# Designing a minibinder for an arginine-rich face of a YlxR domain protein

A lone tryptophan sits among a crowd of arginines on a YlxR domain-containing protein from Microbacteriaceae. That positively charged surface was our target, and our binder was a helical protein of 80 residues. All the structures and binding effects you will meet were computed, and none was measured.

Target sequence: MIAAGQHECQLVGRPRGECKMEPVRTCIGCRMRADRSSLLRVVARDSELVVDEMASLPGRGAWLHPTVACCEQALKRRAFGRALRVSSALDTQTLENRLNG

Starting binder: PMSDRDLTESYEDAETRLDLALEEARGRLAREAERAARELRRHHREFMRDPGAREPTYRALMRLYRILDELEERERRRQQ

This is the structural model for those sequences.
């Protein structure tokens, strides 16, 4: 029994001193929270890890700093499959190409 | 107010945050987090079937975040 419509942006881990409506998300590589706009969203599709540049694709997503280091940590921990709740191997080529520009 | 998409994204983030916290945490608080996550997952499933009922999902999400904050604080204290 909670009041309907209450927005609690402070409770989602916003940085101190910010009054913006920018949510934070957790990087699956380094485990740090960061502004959603500073992270890449990825989703699984047909056994491929797809980069969701506009954070608009349907389906379960995960968040990652756009750095090789965070990608390598996520790969080392097999975090993409776990976070996206898929049991099959994921093709990460598109993400790796995106980061190695 | 949080949109339906924002609520689902926050749910996904909370599950990721839980997965990461459970790599290091054990004990009663970790079990509480797992129970809260099961409740959140149930409410989110119901929400996806009947979008007019978002309030239970939002409440369950806030409860899980509170537990996760406490888990993370305990981990920081252990490092000291």
């Amino acid at each position: 029994m909670i009041a309907a419509g209450q927005h609690e942006c402070q409770l989602v881990g916003r940085p101190r001193g910010e009054c913006k409506m920018e949510p934070v998300r957790t990087c699956i590589g380094c485990r740090m929270r960061a502004d959603r706009s500073s992270l890449l969203r990825v989703v699984a599709r047909d056994s491929e890890l797809v980069v969701d540049e506009m954070a608009s694709l349907p389906g379960r997503g995960a968040w990652l700093h756009p750095t090789v280091a965070c990608c390598e940590q996520a790969l080392k921990r097999r975090a993409f499959g776990r976070a996206l709740r898929v049991s099959s191997a994921l093709d990460t080529q598109t993400l790796e190409n995106r980061l190695n520009g | 107010p949080m949109s339906d998409r924002d609520l689902t994204e926050s749910y996904e983030d909370a599950e990721t945050r839980l997965d990461l916290a459970l790599e290091e945490a054990r004990g009663r608080l970790a079990r509480e987090a797992e129970r809260a996550a099961r409740e959140l997952r149930r409410h989110h499933r119901e929400f996806m079937r009947d979008p007019g009922a978002r309030e239970p999902t939002y409440r369950a999400l806030m409860r899980l975040y509170r537990i996760l904050d406490e888990l993370e604080e305990r981990e920081r204290r252990r490092q000291q």

The binder laid its acidic first helix across the site, with its Glu9 against that tryptophan, the target's Trp63. Each mutant was built on the best design so far and compared with it.

## P1Q + E24W

We began at the edges. The binder's Pro1 had no lasting contact, while Glu24, on the first helix, formed a salt bridge with target Arg31. The modelled interaction hardly changed. Trp24 only grazed Arg31, suggesting that this bridge was dispensable, and we kept the starting design.

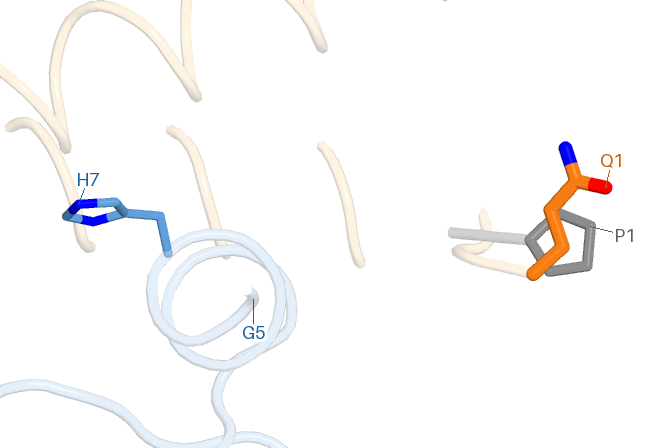
P1Q is shown with target Gly5 and His7, with the old side chain gray, the new one orange and target residues blue. The close-ups each come from a single predicted structure, whose polar contacts are dashed; the description keeps to bonds found in a majority of the models.

## D13Q + E24D

Binder Asp13 rested against target Arg25 and hydrogen-bonded to the backbone and side chain of Thr26; Glu24 paired with target Arg31. This mutant was expected neither to help nor to hurt, and was set aside. Gln13 kept the Arg25 contact and the backbone bond, and Asp24 kept the bridge. A neutral amide could apparently serve at position 13.

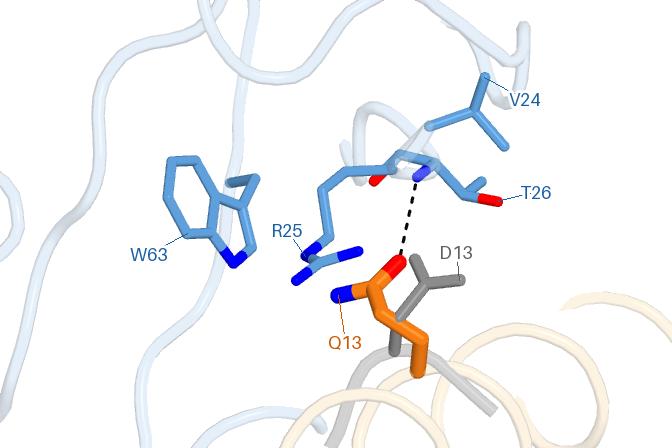
D13Q is shown with target Val24, Arg25, Thr26 and Trp63.

## E9F + E23G

Besides touching Trp63, binder Glu9 bridged target Arg25 and Arg36. Farther along the helix, Glu23 bridged target Arg31 and Arg82. The modelled interaction got much weaker. The binder shifted, Phe9 lay against target Pro23 and Arg25, and Gly23 offered only a backbone bond to Arg82. Losing either carboxylate could have been responsible.

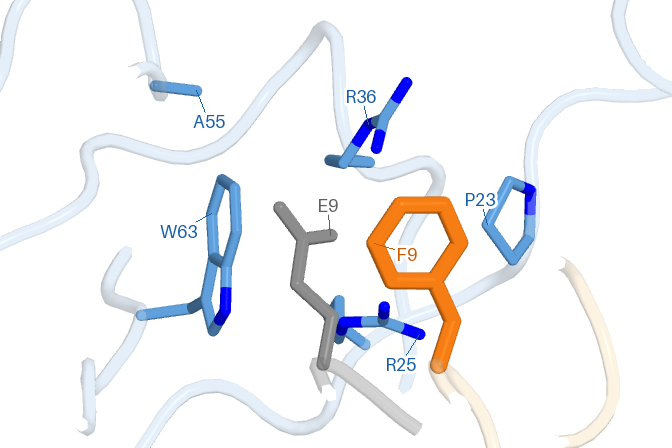
E9F is shown with target Pro23, Arg25, Arg36, Ala55 and Trp63.

## E9W + E55V

Here binder Glu9, partner of target Arg25, Arg36 and Trp63, changed along with Glu55, a third-helix residue with no regular contact. The pair was expected to hurt badly. In a displaced binder, Trp9 leaned on target Arg36 and Ala55, while Val55 stayed clear. An aromatic ring can stack on arginine, but it probably could not make up for the missing charge.

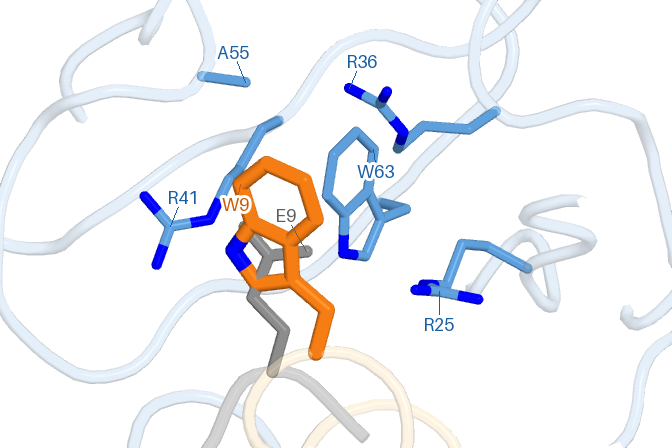
E9W is shown with target Arg25, Arg36, Arg41, Ala55 and Trp63.

## E23R + R59M

Binder Glu23 sat between target Arg31 and Arg82, whereas Arg59, on the third helix, lay outside the interface. Predicted binding fell sharply, and no reliable arrangement of the complex emerged. Placing an arginine among arginines plausibly turned attraction into repulsion.

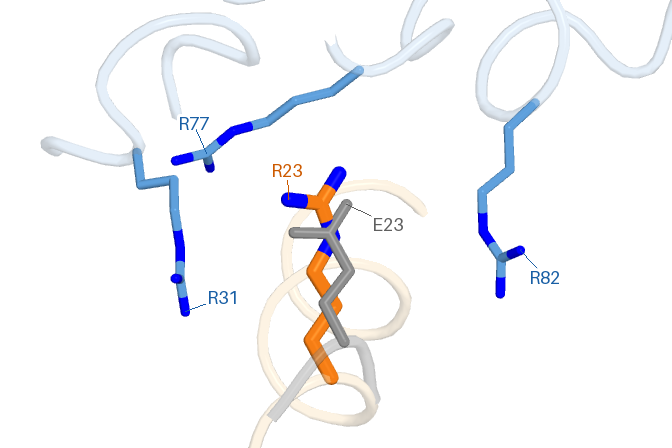
E23R is shown with target Arg31, Arg77 and Arg82.

## E9Q + T16R

This mutant altered binder Glu9, with its bridges to target Arg25 and Arg36, and Thr16, which brushed target Thr26, Ile28 and Ala83. The modelled interaction became far weaker, leaving the binder's placement uncertain. Glutamine keeps glutamate's shape without its charge, and Arg16 added bulk and positive charge. Either could explain the loss.

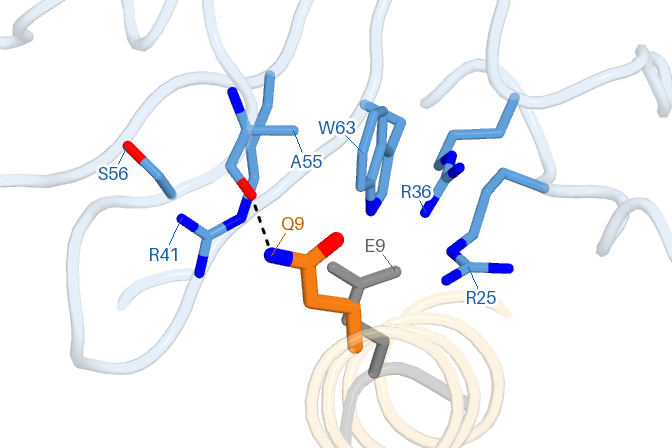
E9Q is shown with target Arg25, Arg36, Arg41, Ala55, Ser56 and Trp63.

## L20I + E55Y

The binder's Leu20 lay against target Arg31, and its Glu55 had no steady partner. These replacements were expected to help, and the mutant became the best design so far. Ile20 still met Arg31, and Tyr55 stayed off the target. Binder Glu12 and Thr16 settled against target Gly61 and Thr26 respectively, while Glu24 lost its bridge. Perhaps the helix seated more snugly.

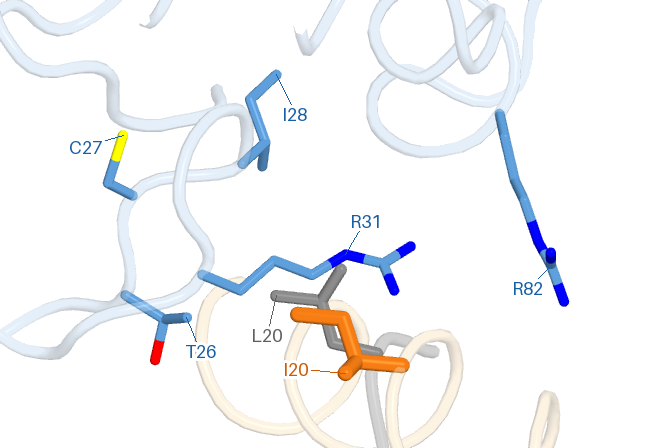
L20I is shown with target Thr26, Cys27, Ile28, Arg31 and Arg82.

## E12P + E23M

Binder Glu12 bridged target Arg41, rested on Arg60 and Gly61, and hydrogen-bonded to the Gly61 backbone. Glu23 still held target Arg31 and Arg82. The modelled interaction weakened drastically, and the binder had no dependable position. Both replacements removed negative charge, and proline may also have distorted the helix.

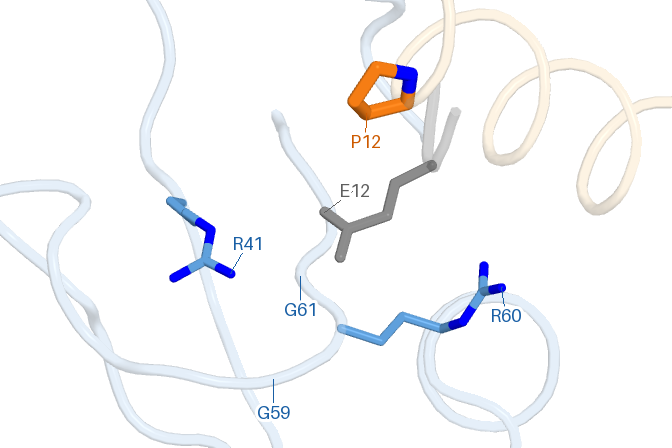
E12P is shown with target Arg41, Gly59, Arg60 and Gly61.

## D6E + E9W

By now binder Asp6 only skimmed target Arg25, while Glu9 retained Arg25, Arg36 and Trp63. The mutant was expected to hurt. The binder moved, Glu6 made glancing contacts, and Trp9 nestled against target Arg36, Arg41, Ala55 and Trp63. Notice that this broad contact came without the salt bridges, again suggesting that position 9 needed charge more than bulk.

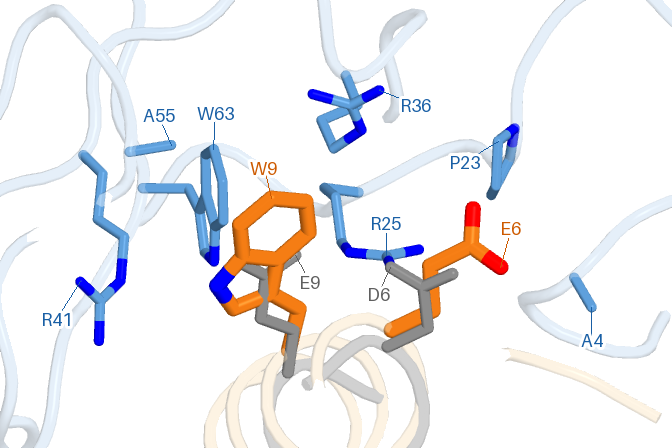
E9W and D6E are shown with target Ala4, Pro23, Arg25, Arg36, Arg41, Ala55 and Trp63.

## R5E + D19E

Binder Arg5 lightly touched target Ala55 and Ser56; Asp19 lay against target Arg82 and bridged Arg85. The result was a much weaker modelled interaction. The binder shifted, Glu5 found no stable partner, and the longer Glu19 bridged Arg82 instead of Arg85. Extra negative charge was not enough, presumably because its placement mattered.

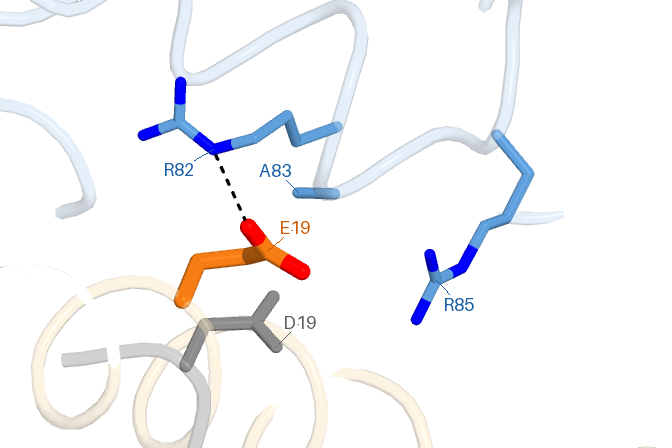
D19E is shown with target Arg82, Ala83 and Arg85.

## P1Q + Y55E

Neither Pro1 nor Tyr55 of the binder had a persistent target contact. Predicted binding stayed about level, so both were retained. Gln1 and Glu55 were equally detached. Since restoring Glu55 cost nothing evident, the earlier gain may have owed more to Ile20.

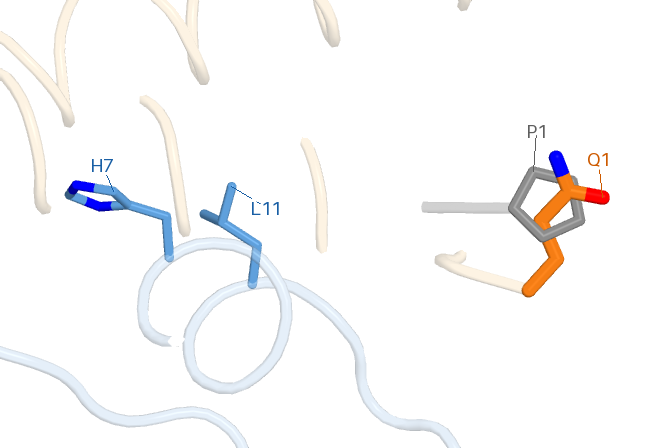
P1Q is shown with target His7 and Leu11.

## D13G + D69E

Binder Asp13 held target Arg25 and Thr26, while Asp69, on the third helix, just reached target Arg33. This combination was expected to hurt severely, and it yielded no trustworthy complex. Glycine lacks the polar side chain that aspartate and glutamine offered Thr26, and it loosens helices, making it the likelier cause.

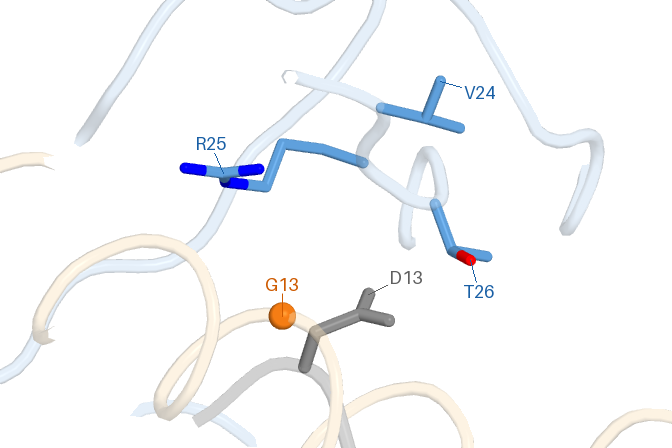
D13G is shown with target Val24, Arg25 and Thr26.

## R17W + Y65A

The binder's Arg17 sat close to a like charge, target Arg33. Tyr65, on the third helix, had no consistent contact. The modelled interaction got stronger, and we carried both replacements forward. The binder repositioned, with Trp17 against target Leu11 and Arg33, and Ala65 against Leu11. Binder Met2 reached target Val12, though Glu12 gave up its bridge to target Arg41. Relieving repulsion and making room for Leu11 may both have contributed.

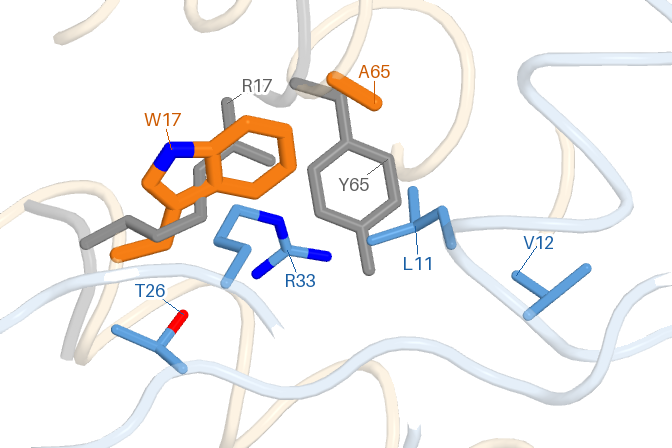
R17W and Y65A are shown with target Leu11, Val12, Thr26 and Arg33.

## R5K + D13E

Binder Arg5 now hydrogen-bonded to the backbone of target Ala55 and Leu57. Asp13 had added a bridge with target Arg33 to its hold on Arg25 and Thr26. Conservative as they looked, the replacements were expected to hurt greatly. The binder shifted, Lys5 lost the backbone bonds, and Glu13 bridged Arg25 instead of Arg33. Length alone seemed a poor explanation, since the equally long Gln13 had been tolerated earlier; losing Arg5 may have mattered.

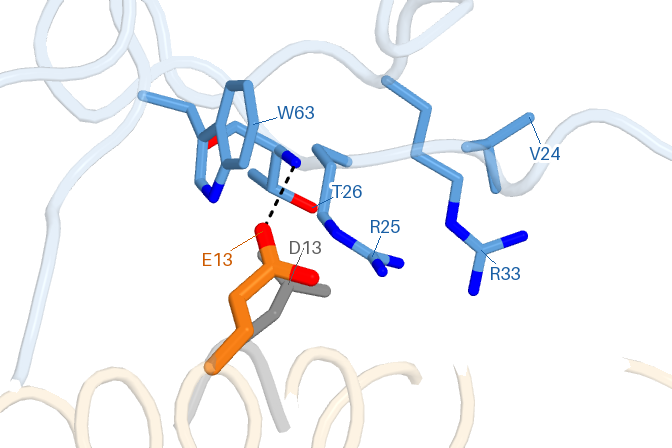
D13E is shown with target Val24, Arg25, Thr26, Arg33 and Trp63.

## I20L + A21L

Binder Ile20 rested on target Arg31, and neighboring Ala21 had no steady contact. The modelled interaction strengthened, making this the best design so far. The restored Leu20 kept the Arg31 contact and added a hydrogen bond through its own backbone, while Leu21 stayed off the target. Leucine favors helices more than isoleucine does, but isoleucine had accompanied an earlier gain, so the cause remained unclear.

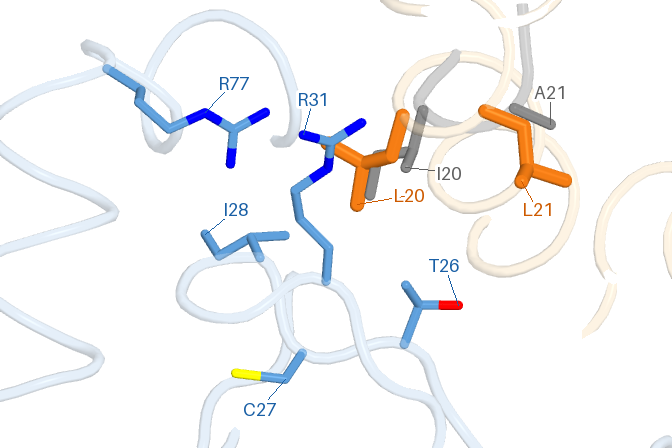
I20L and A21L are shown with target Thr26, Cys27, Ile28, Arg31 and Arg77.

## E24L + Y58M

Binder Glu24 now scarcely met target Arg31, while Tyr58, on the third helix, touched and hydrogen-bonded to target Glu8. There was little change in the modelled interaction, and the mutant was not adopted. Neither Leu24 nor Met58 engaged the target, suggesting that the old contacts contributed little.

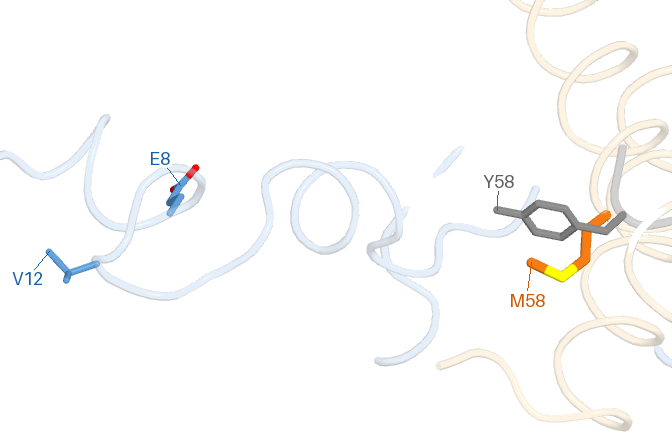
Y58M is shown with target Glu8 and Val12.

## A65V + R66S

On the binder's third helix, Ala65 lay against target Leu11 and Arg66 against target His7. These replacements were expected to make little difference and were left behind. Both contacts disappeared, as did that of binder Tyr58 with target Glu8. This patch seemed to be secondary.

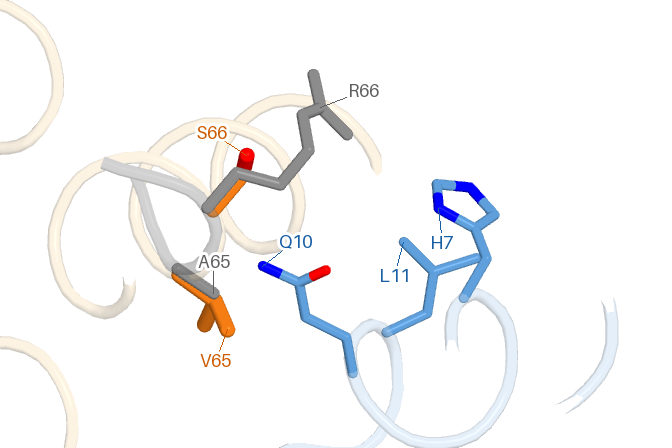
A65V and R66S are shown with target His7, Gln10 and Leu11.

## What this target wants

The best design overall came from I20L + A21L and differed from the start by R17W + A21L + E55Y + Y65A. Its modelled interaction was much stronger than the starting one, and its interface was predicted with confidence.

Final binder: PMSDRDLTESYEDAETWLDLLLEEARGRLAREAERAARELRRHHREFMRDPGARYPTYRALMRLARILDELEERERRRQQ

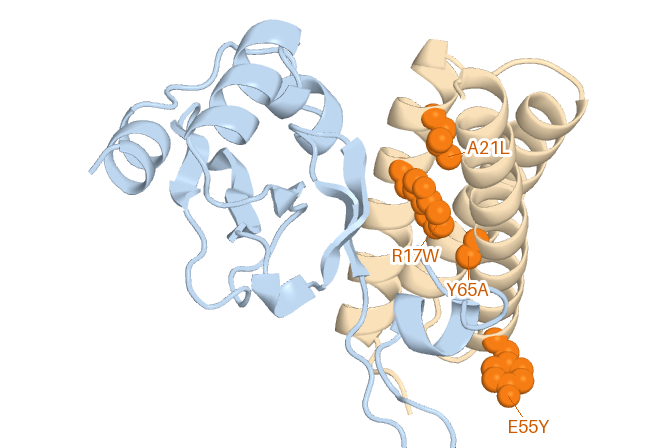
The final complex is shown with the target pale blue, the binder pale orange and the side chains that differ from the start as orange spheres.

The predictions favored well-placed acids along the binder's first helix. Glu9 met target Arg25, Arg36 and Trp63; Glu12 met target Arg60 and the Gly61 backbone; and Glu23 met target Arg31, Arg77 and Arg82. Binder Glu15, never varied, and Asp19 both bridged target Arg85. Position 13 suited a polar group able to bond to target Thr26, with aspartate retained and glutamine tolerated.

Between these, the predictions favored tryptophan at binder position 17 against target Arg33, and leucine or isoleucine at 20 against target Arg31. A smaller residue at 65 accompanied the third helix's approach to the target, while positions 1, 24, 55, 58 and 66 looked permissive.

Because replacements came in pairs, individual blame remained an inference. Still, the predictions argued against removing the charge at binder positions 9 or 23, putting proline or glycine into the binding helix, adding arginine opposite the target's arginines, or assuming that similar side chains were interchangeable at 5, 13 and 19.